# Designing a minibinder against a VOC family protein

The surface covered by the binder is built from strands, flanked by helical residues and a loop. Valine and leucine side chains offer nonpolar contact, while glutamate, lysine and arginine supply charges of both signs. It belongs to a VOC family protein from Alkalicoccobacillus.

Target sequence: MTIDWQKSGTHIGIAVHSIHNAKNFYMKKLGLTWIKEEVVLNQGVKIAFLKAGPIVIELIEPLRKDHTVSKFLHTNGEGIHHLALGVSNLKETMNNLVREGVSFVSNQVDVGADQAQIAFITPRQSHGVLLELCQKPSLEE

Starting sequence of the 90-residue minibinder: SRRRRLRRLARRQFRGADELRDPDDAAEMRRVARQARRLLAKARNDEYVDVAFEYLRTELEDRAESDDPEVRRIGRRLLRPRDDDDDDDR

Predicted structure:
């Protein structure tokens, strides 16, 4: 079976204490293109979307003290929180991967930024990297 | 209630933007206040209301530490308890 990997939804998530403070480095010094900023209520985060050529970077600032990103920051400091890989059909991909012995953090699909459907693979299976599978909504483009 | 407190703080921030001479700063402060109200409208439970409240509070904290003294003064004022506001707060 072949997973249909997508550019859409693929990104690097970087945990930061403050998107406001981080903007000086990424936008002014590195000159990355700021795309937008979004608050994701169900995830308790604010996310800034930046682009470096083909690479999408999400700066993630927690808005809840007990959220996983807040715990990540407390334990590790600022840094790469996850790598997201775009897929065309999240539920089907999850089912196929479970049959191959892949474990997900939760068996339920969640909603992330841009109304994307997301799921996380346990980092033990991915060499310590928190992998997100990310399906962006099907739009007319 | 939590919703009422958020609405009140967002209104204070929207009005506070009138005190800023820089139109870009004023516009951004208004956008944040409007965004907080939109988030409140989407929040289906108290946990989501708390996230929307934290969004507005962190934006004000950033302003309270701004290098621009006008922005800093307004941010610090809006973070203080309400009972010292003028009589036009309703």
């Amino acid at each position: 079976m072949t997973i249909d990997w997508q550019k859409s939804g693929t990104h690097i998530g970087i945990a930061v204490h403050s998107i406001h403070n981080a903007k000086n480095f990424y936008m002014k010094k590195l000159g990355l293109t700021w795309i937008k900023e979004e608050v994701v209520l169900n995830q308790g985060v604010k996310i800034a979307f930046l682009k470096a050529g083909p690479i999408v970077i999400e700066l993630i600032e927690p808005l809840r003290k007990d959220h996983t990103v807040s715990k990540f920051l407390h334990t590790n400091g600022e840094g790469i929180h996850h790598l997201a890989l775009g897929v065309s059909n999240l539920k089907e991909t999850m089912n196929n991967l479970v049959r191959e012995g892949v474990s997900f953090v939760s068996n339920q699909v969640d909603v992330g930024a841009d109304q994307a459907q997301i799921a996380f693979i346990t980092p033990r299976q991915s060499h310590g990297v928190l992998l997100e599978l990310c399906q962006k909504p099907s739009l007319e483009e | 209630s939590r919703r009422r407190r958020l609405r009140r703080l967002a209104r204070r921030q929207f009005r506070g933007a009138d005190e800023l001479r820089d139109p870009d700063d004023a516009a951004e402060m208004r956008r944040v206040a409007r965004q907080a109200r939109r988030l409140l409208a989407k929040a289906r439970n108290d946990e989501y209301v708390d996230v929307a409240f934290e969004y507005l509070r962190t934006e004000l904290e950033d302003r309270a530490e701004s290098d621009d003294p006008e922005v800093r003064r307004i941010g610090r004022r809006l973070l203080r308890p309400r009972d010292d506001d003028d009589d036009d707060d309703r």

All structures and binding outcomes here are computational estimates, and none has been measured.

The starting binder meets the target through its second and third helices. From helix 2, Leu39 rests against target Val39 and Leu41. From helix 3, Val51 nestles among target Leu41, Gly44, Leu63 and Arg64, while Glu47 and Glu59 form salt bridges with target Arg64 and Lys46, respectively. Each variant is made from, and compared with, the best design so far, called the parent.

## Thr58Ser

The model output for Thr58Ser is essentially unaltered binding. Binder Thr58, in helix 3, only grazes target Glu61 and Leu63. Serine drops the methyl group and forms a hydrogen bond to Glu61. Such a bond may add little because both partners could otherwise bond to water. The parent keeps threonine.

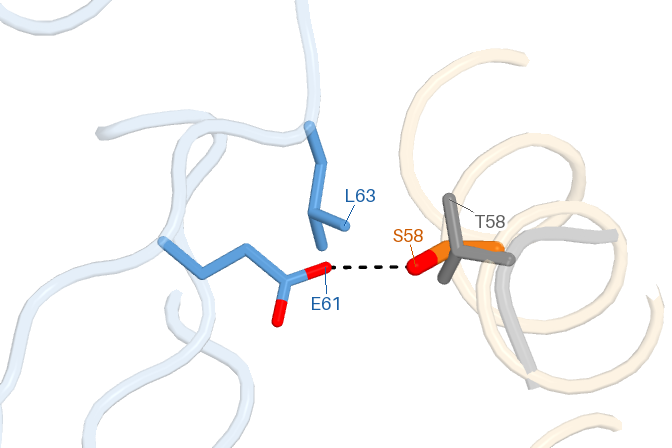
Thr58Ser beside target Glu61 and Leu63, with the old side chain gray, the new one orange and target residues blue. Only one of the repeated predictions is pictured each time, with dashes for its possible hydrogen bonds; the description keeps to bonds found in a majority of the models.

## Tyr55Val and Asp62Tyr

The interaction made by the Tyr55Val, Asp62Tyr variant is predicted to be far weaker than the parent's. In the parent's helix 3, Tyr55 lies against target Val39 and Lys46, and Asp62 against target His20. The variant has no reliable placement on the target. Valine may be too short to replace the ring, or tyrosine too bulky beside His20, but the pair cannot tell us which. Both are discarded.

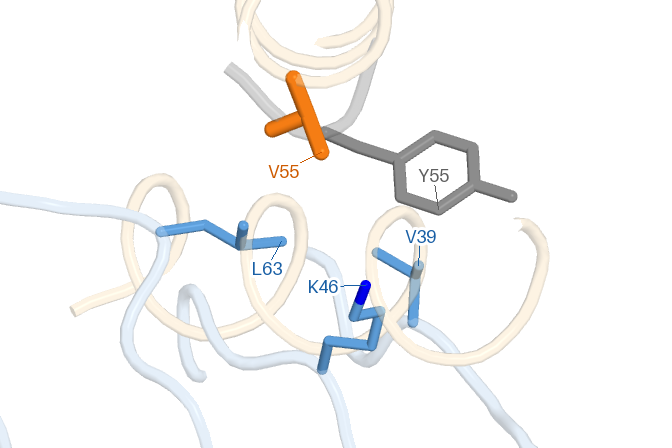
Tyr55Val, laid onto the parent's pose, with target Val39, Lys46 and Leu63.

## Gln35Tyr

Gln35Tyr is predicted to strengthen binding. Binder Gln35, in helix 2, makes no lasting contact with the target. Tyrosine reaches target Val39, packing against it and hydrogen-bonding to its backbone. The gain probably comes from this double role, with a ring that covers nonpolar surface and a polar group that engages the strand. This variant becomes the parent.

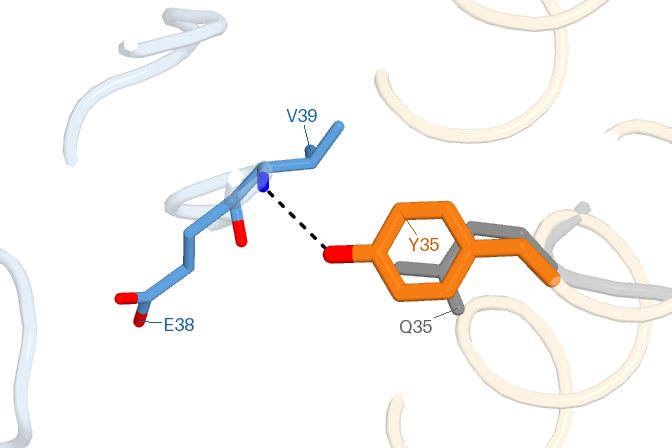
Gln35Tyr with target Glu38 and Val39.

## Glu47Asp

With Glu47Asp, the modelled complex stays about as stable as before. Binder Glu47 leans on target Arg64 and forms a salt bridge with it. Aspartate, one methylene shorter, keeps both contacts, which suggests that the arginine can meet a carboxylate at either length. Glutamate stays.

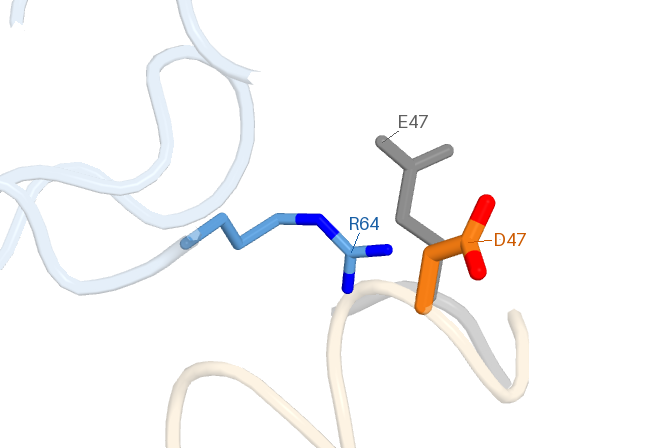
Glu47Asp with target Arg64.

## Glu47Trp and Tyr48Leu

The predicted result for Glu47Trp with Tyr48Leu is a large setback. Tryptophan packs against target Gly44 and Arg64 and hydrogen-bonds to target Asp66, but it cannot form the salt bridge. Binder Asp50 pairs with Arg64 instead. Next door, Tyr48 touches target Leu41 and Asn42, whereas leucine retains only Leu41. The new contacts evidently fail to offset what is lost, though either mutation could be responsible. Neither is kept.

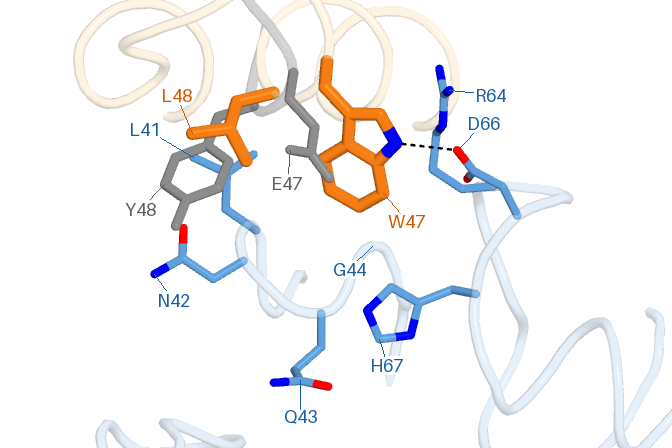
Glu47Trp and Tyr48Leu with target Leu41, Asn42, Gln43, Gly44, Arg64, Asp66 and His67.

## Tyr35Ala and Glu47Lys

For Tyr35Ala with Glu47Lys, the model reports severely impaired binding. No dependable bound arrangement emerges. Alanine removes the side chain that packs and bonds at target Val39, and lysine puts a positive charge where the parent pairs with target Arg64. Both are plausible causes, and the parent is unchanged.

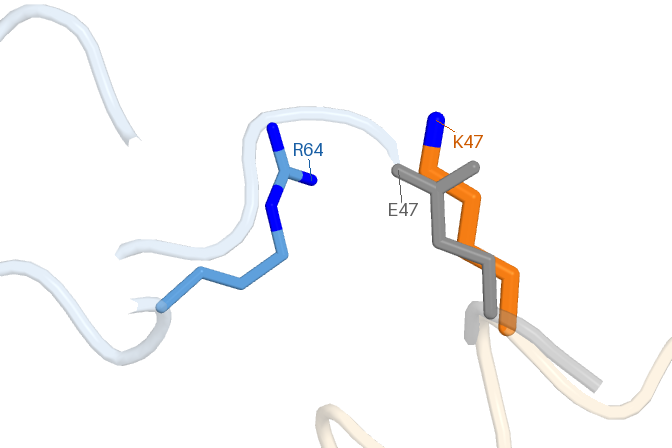
Glu47Lys with target Arg64.

## Arg31Tyr and Glu54Ala

The Arg31Tyr, Glu54Ala variant is expected to bind about as strongly as the parent. Binder Arg31, in helix 2, only brushes target Glu37, and tyrosine finds no stable contact there. In helix 3, alanine still packs against target Leu63, as Glu54 does. That contact seems to need only the carbon nearest the backbone, with little help from the charge. The pair is not carried forward.

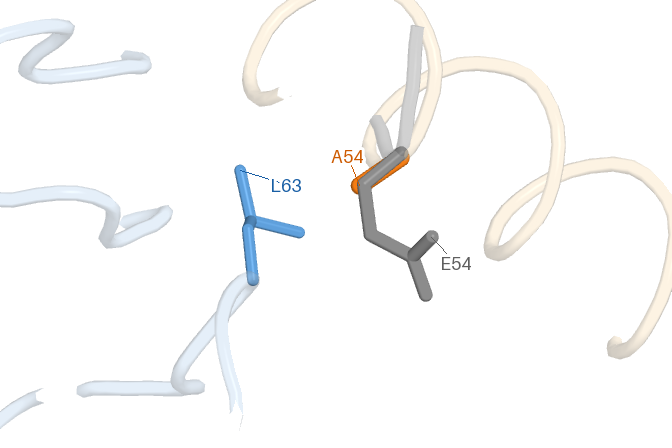
Glu54Ala with target Leu63.

## Ala52Pro

Ala52Pro is predicted to weaken binding sharply. Binder Ala52 makes only glancing contact with target Leu41, yet the variant cannot be placed with confidence. Proline lacks the amide hydrogen needed for helical hydrogen bonding, so it probably distorts helix 3, which carries most of the interface. Alanine remains.

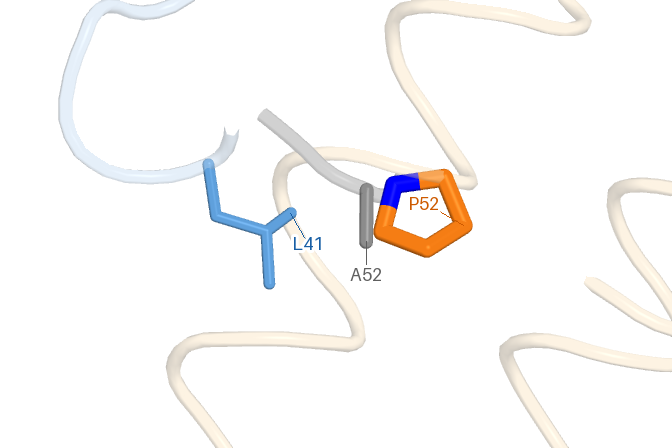
Ala52Pro with target Leu41.

## Leu39Ile and Glu54Trp

Owing to Leu39Ile and Glu54Trp together, the modelled complex weakens greatly. The parent's Leu39 sits on target Val39 and Leu41, and its Glu54 on target Leu63, but the variant's position is uncertain. Isoleucine branches closer to the backbone and may fit that nonpolar patch poorly, while tryptophan may crowd the Leu63 loop. Their effects cannot be separated, and both are dropped.

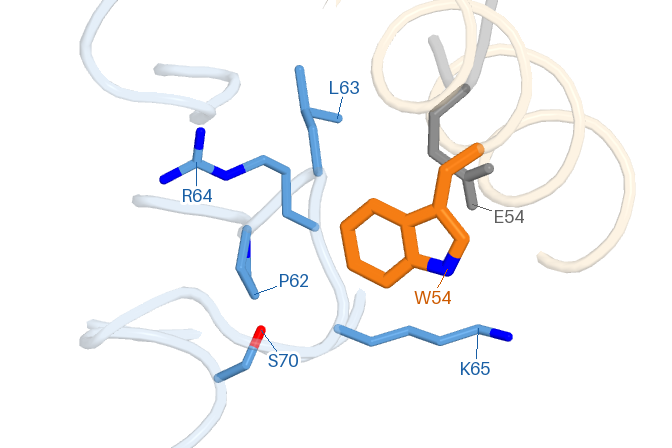
Glu54Trp with target Pro62, Leu63, Arg64, Lys65 and Ser70.

## Tyr35Met and Glu47Ala

Tyr35Met with Glu47Ala amounts to a major predicted setback. Neither new side chain holds a contact with the target. Methionine loses both the packing and the backbone hydrogen bond at target Val39, so a flexible nonpolar chain appears to be no substitute for tyrosine. Alanine gives up the packing and salt bridge at target Arg64. The share of each loss is unknown, and the parent stands.

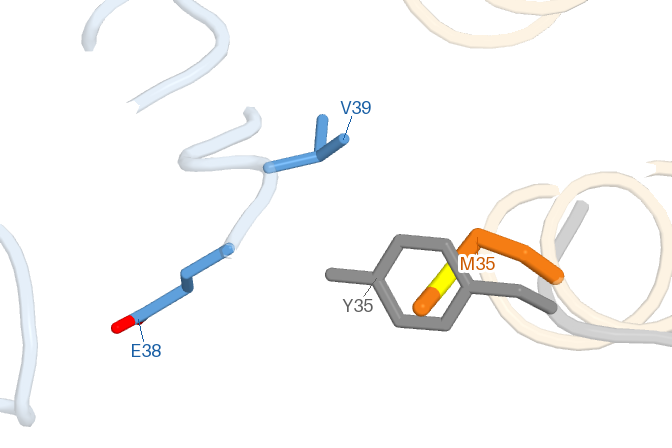
Tyr35Met with target Glu38 and Val39.

## Leu39Gln and Glu47Arg

The model output for Leu39Gln with Glu47Arg is greatly impaired binding. There is no trustworthy pose from which to read new contacts. Judging from the parent, glutamine would bring a polar amide onto target Val39 and Leu41, and arginine would face the like charge of target Arg64. Either mismatch could explain the result, and neither mutation is retained.

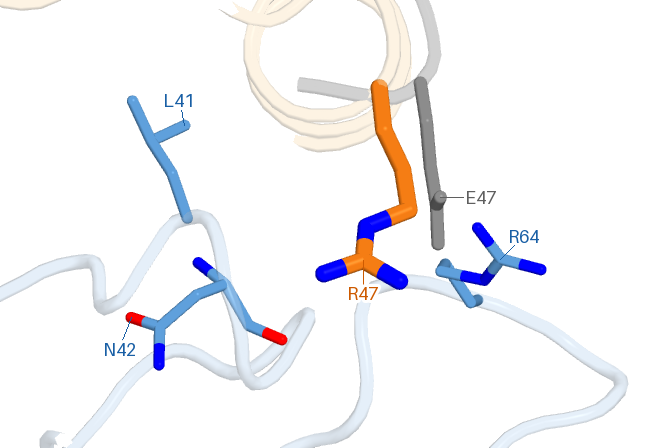
Glu47Arg, laid onto the parent's pose, with target Leu41, Asn42 and Arg64.

## Tyr55Pro

The interaction made by the Tyr55Pro variant loses much of its predicted strength. The binder no longer settles convincingly on the target. Proline removes the ring that covers target Val39 and Lys46, and it may also kink helix 3. Both variants that shorten this side chain fare badly, consistent with a need for the ring, although each has another possible explanation. Tyrosine stays.

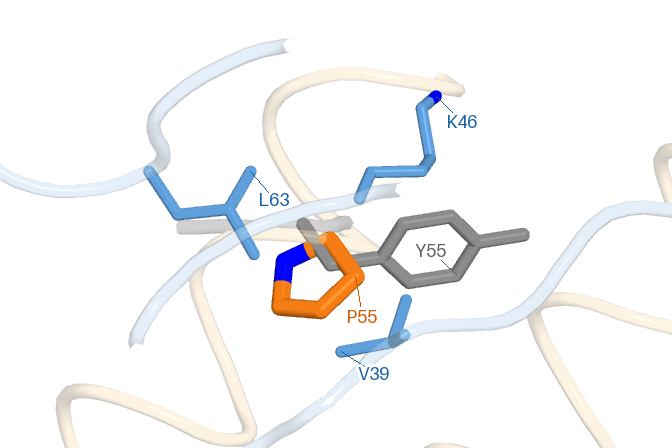
Tyr55Pro with target Val39, Lys46 and Leu63.

## Asp62Asn and Glu70Asn

Asp62Asn with Glu70Asn is predicted to strengthen binding. Binder Asn62 packs against target His20 just as aspartate does, and position 70, in helix 4, has no persistent target contact before or after. The contacts therefore do not explain the gain. Removing two negative charges might help near the target's acidic residues, but that is conjecture. Both mutations enter the parent.

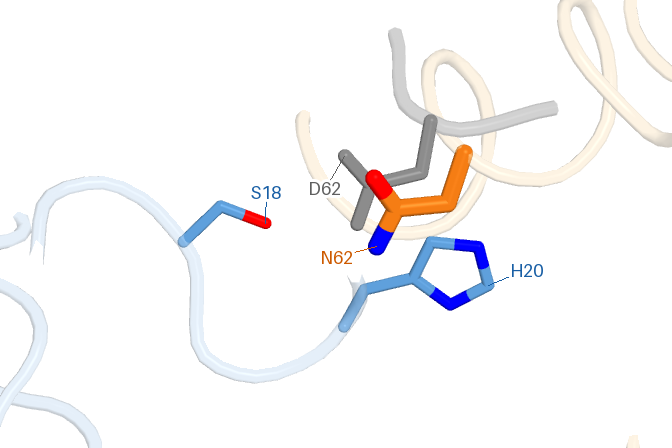
Asp62Asn with target Ser18 and His20.

## Tyr48Gln and Asp83Pro

Owing to Tyr48Gln and Asp83Pro together, the modelled complex strengthens. Binder Gln48 keeps the packing on target Leu41 but loses tyrosine's contact with target Asn42. Position 83 lies in a binder loop, where proline is more easily accommodated than in a helix, and neither residue there engages the target steadily. No new contact accounts for the improvement, and neither mutation can be credited alone. Both are carried forward.

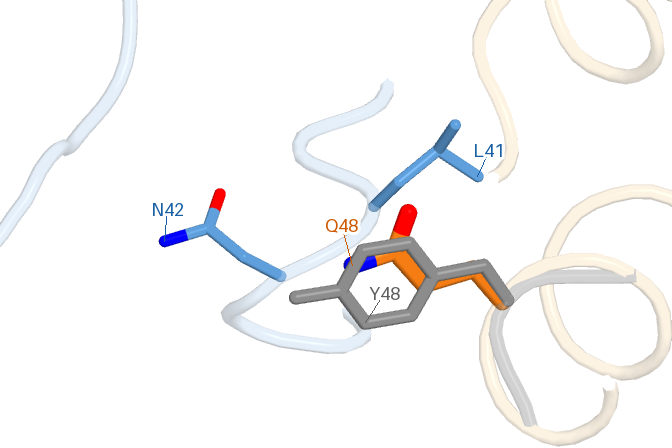
Tyr48Gln with target Leu41 and Asn42.

## Leu39Ala and Glu54Met

The predicted result for Leu39Ala with Glu54Met is a large setback. The variant lacks a credible bound position. Alanine would strip most of the nonpolar bulk from the contact with target Val39 and Leu41, while methionine changes the side chain facing target Leu63. Every replacement of binder Leu39 accompanies a steep decline, but always alongside another mutation, so the case for leucine is indirect. The parent is retained.

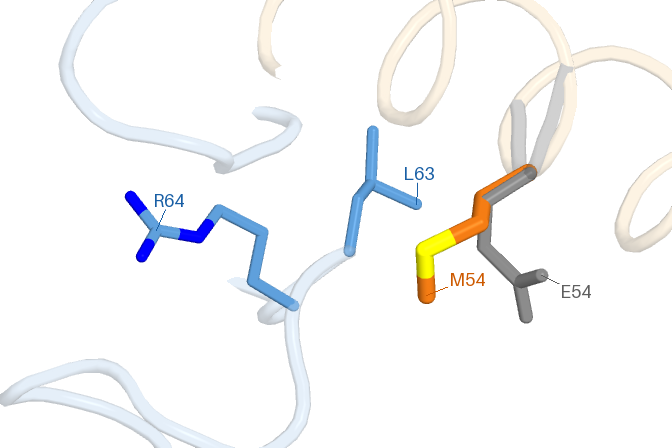
Glu54Met, laid onto the parent's pose, with target Leu63 and Arg64.

## Glu54Gly

For Glu54Gly, the model reports impaired binding. The packing of binder Glu54 against target Leu63 dwindles to a faint touch. Alanine preserves this contact, so the likely problem is the loss of the last side-chain carbon, perhaps compounded by glycine's tendency to loosen a helix. Glutamate is kept.

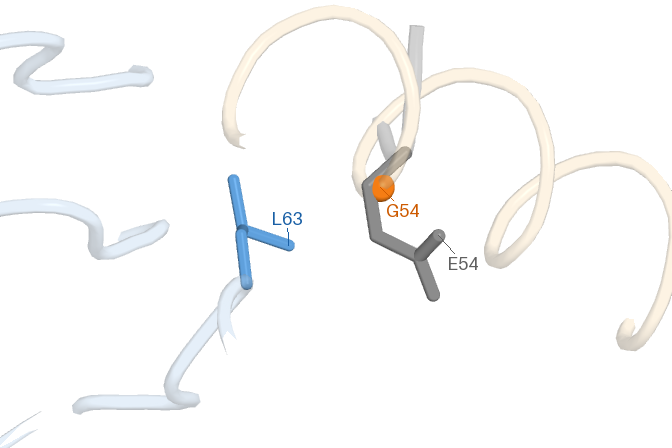
Glu54Gly with target Leu63.

## Gln48Leu

The interaction made by the Gln48Leu variant is predicted to be far weaker than the parent's. Binder Gln48 rests on target Leu41, so leucine might seem a natural partner, yet the variant yields no reliable pose. Tyrosine and glutamine both have polar tips and both serve here, whereas both leucine variants do poorly. This site beside target Asn42 may prefer a polar end, although the contacts do not establish why. Glutamine remains.

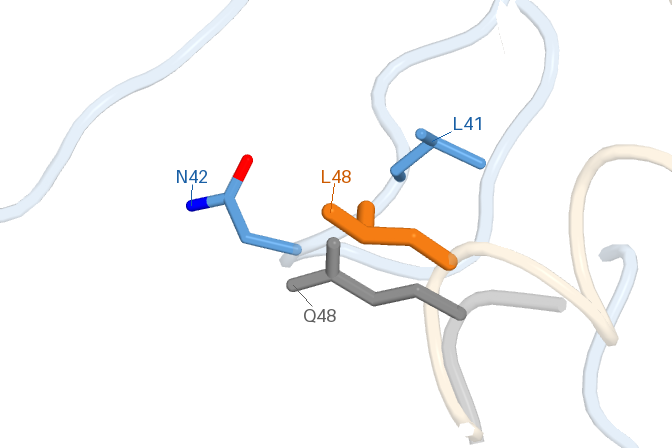
Gln48Leu, laid onto the parent's pose, with target Leu41 and Asn42.

## What the target asks of a binder

The best design carries Gln35Tyr, Tyr48Gln, Asp62Asn, Glu70Asn and Asp83Pro. It is predicted to bind far better than the starting design, and its interface is modelled with confidence.

Final sequence: SRRRRLRRLARRQFRGADELRDPDDAAEMRRVARYARRLLAKARNDEQVDVAFEYLRTELENRAESDDPNVRRIGRRLLRPRPDDDDDDR

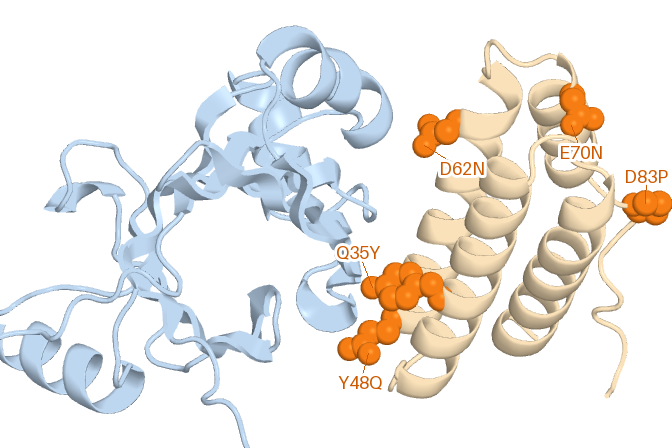
The final complex, with the target pale blue, the binder pale orange and side chains that differ from the start as orange spheres.

The predictions favor covering target Val39 and Leu41 with binder Tyr35, Leu39, Val51 and Tyr55. Tyrosine at 35, which both packs and bonds to the target backbone, is the only gain traced to a single mutation. Support for leucine at 39 and a large ring at 55 is less direct, and Val51 is never varied.

Around this core, the predictions favor an acid of either length at binder position 47, facing target Arg64, and a polar-tipped residue such as glutamine at 48. Position 54 appears to need at least a methyl group against target Leu63. Asparagine suits position 62 beside target His20, and 58 accepts serine or threonine. Binder Glu59 keeps its salt bridge to target Lys46 despite the nearby like charge of target Glu37, though no alternative is tested.

The clearest things to avoid, by these predictions, are proline within helix 3, leucine at 48 and glycine at 54. On the weaker evidence of paired mutations, they also argue against removing or reversing the charge at 47, replacing Tyr35 or Leu39, and putting tryptophan or methionine at 54.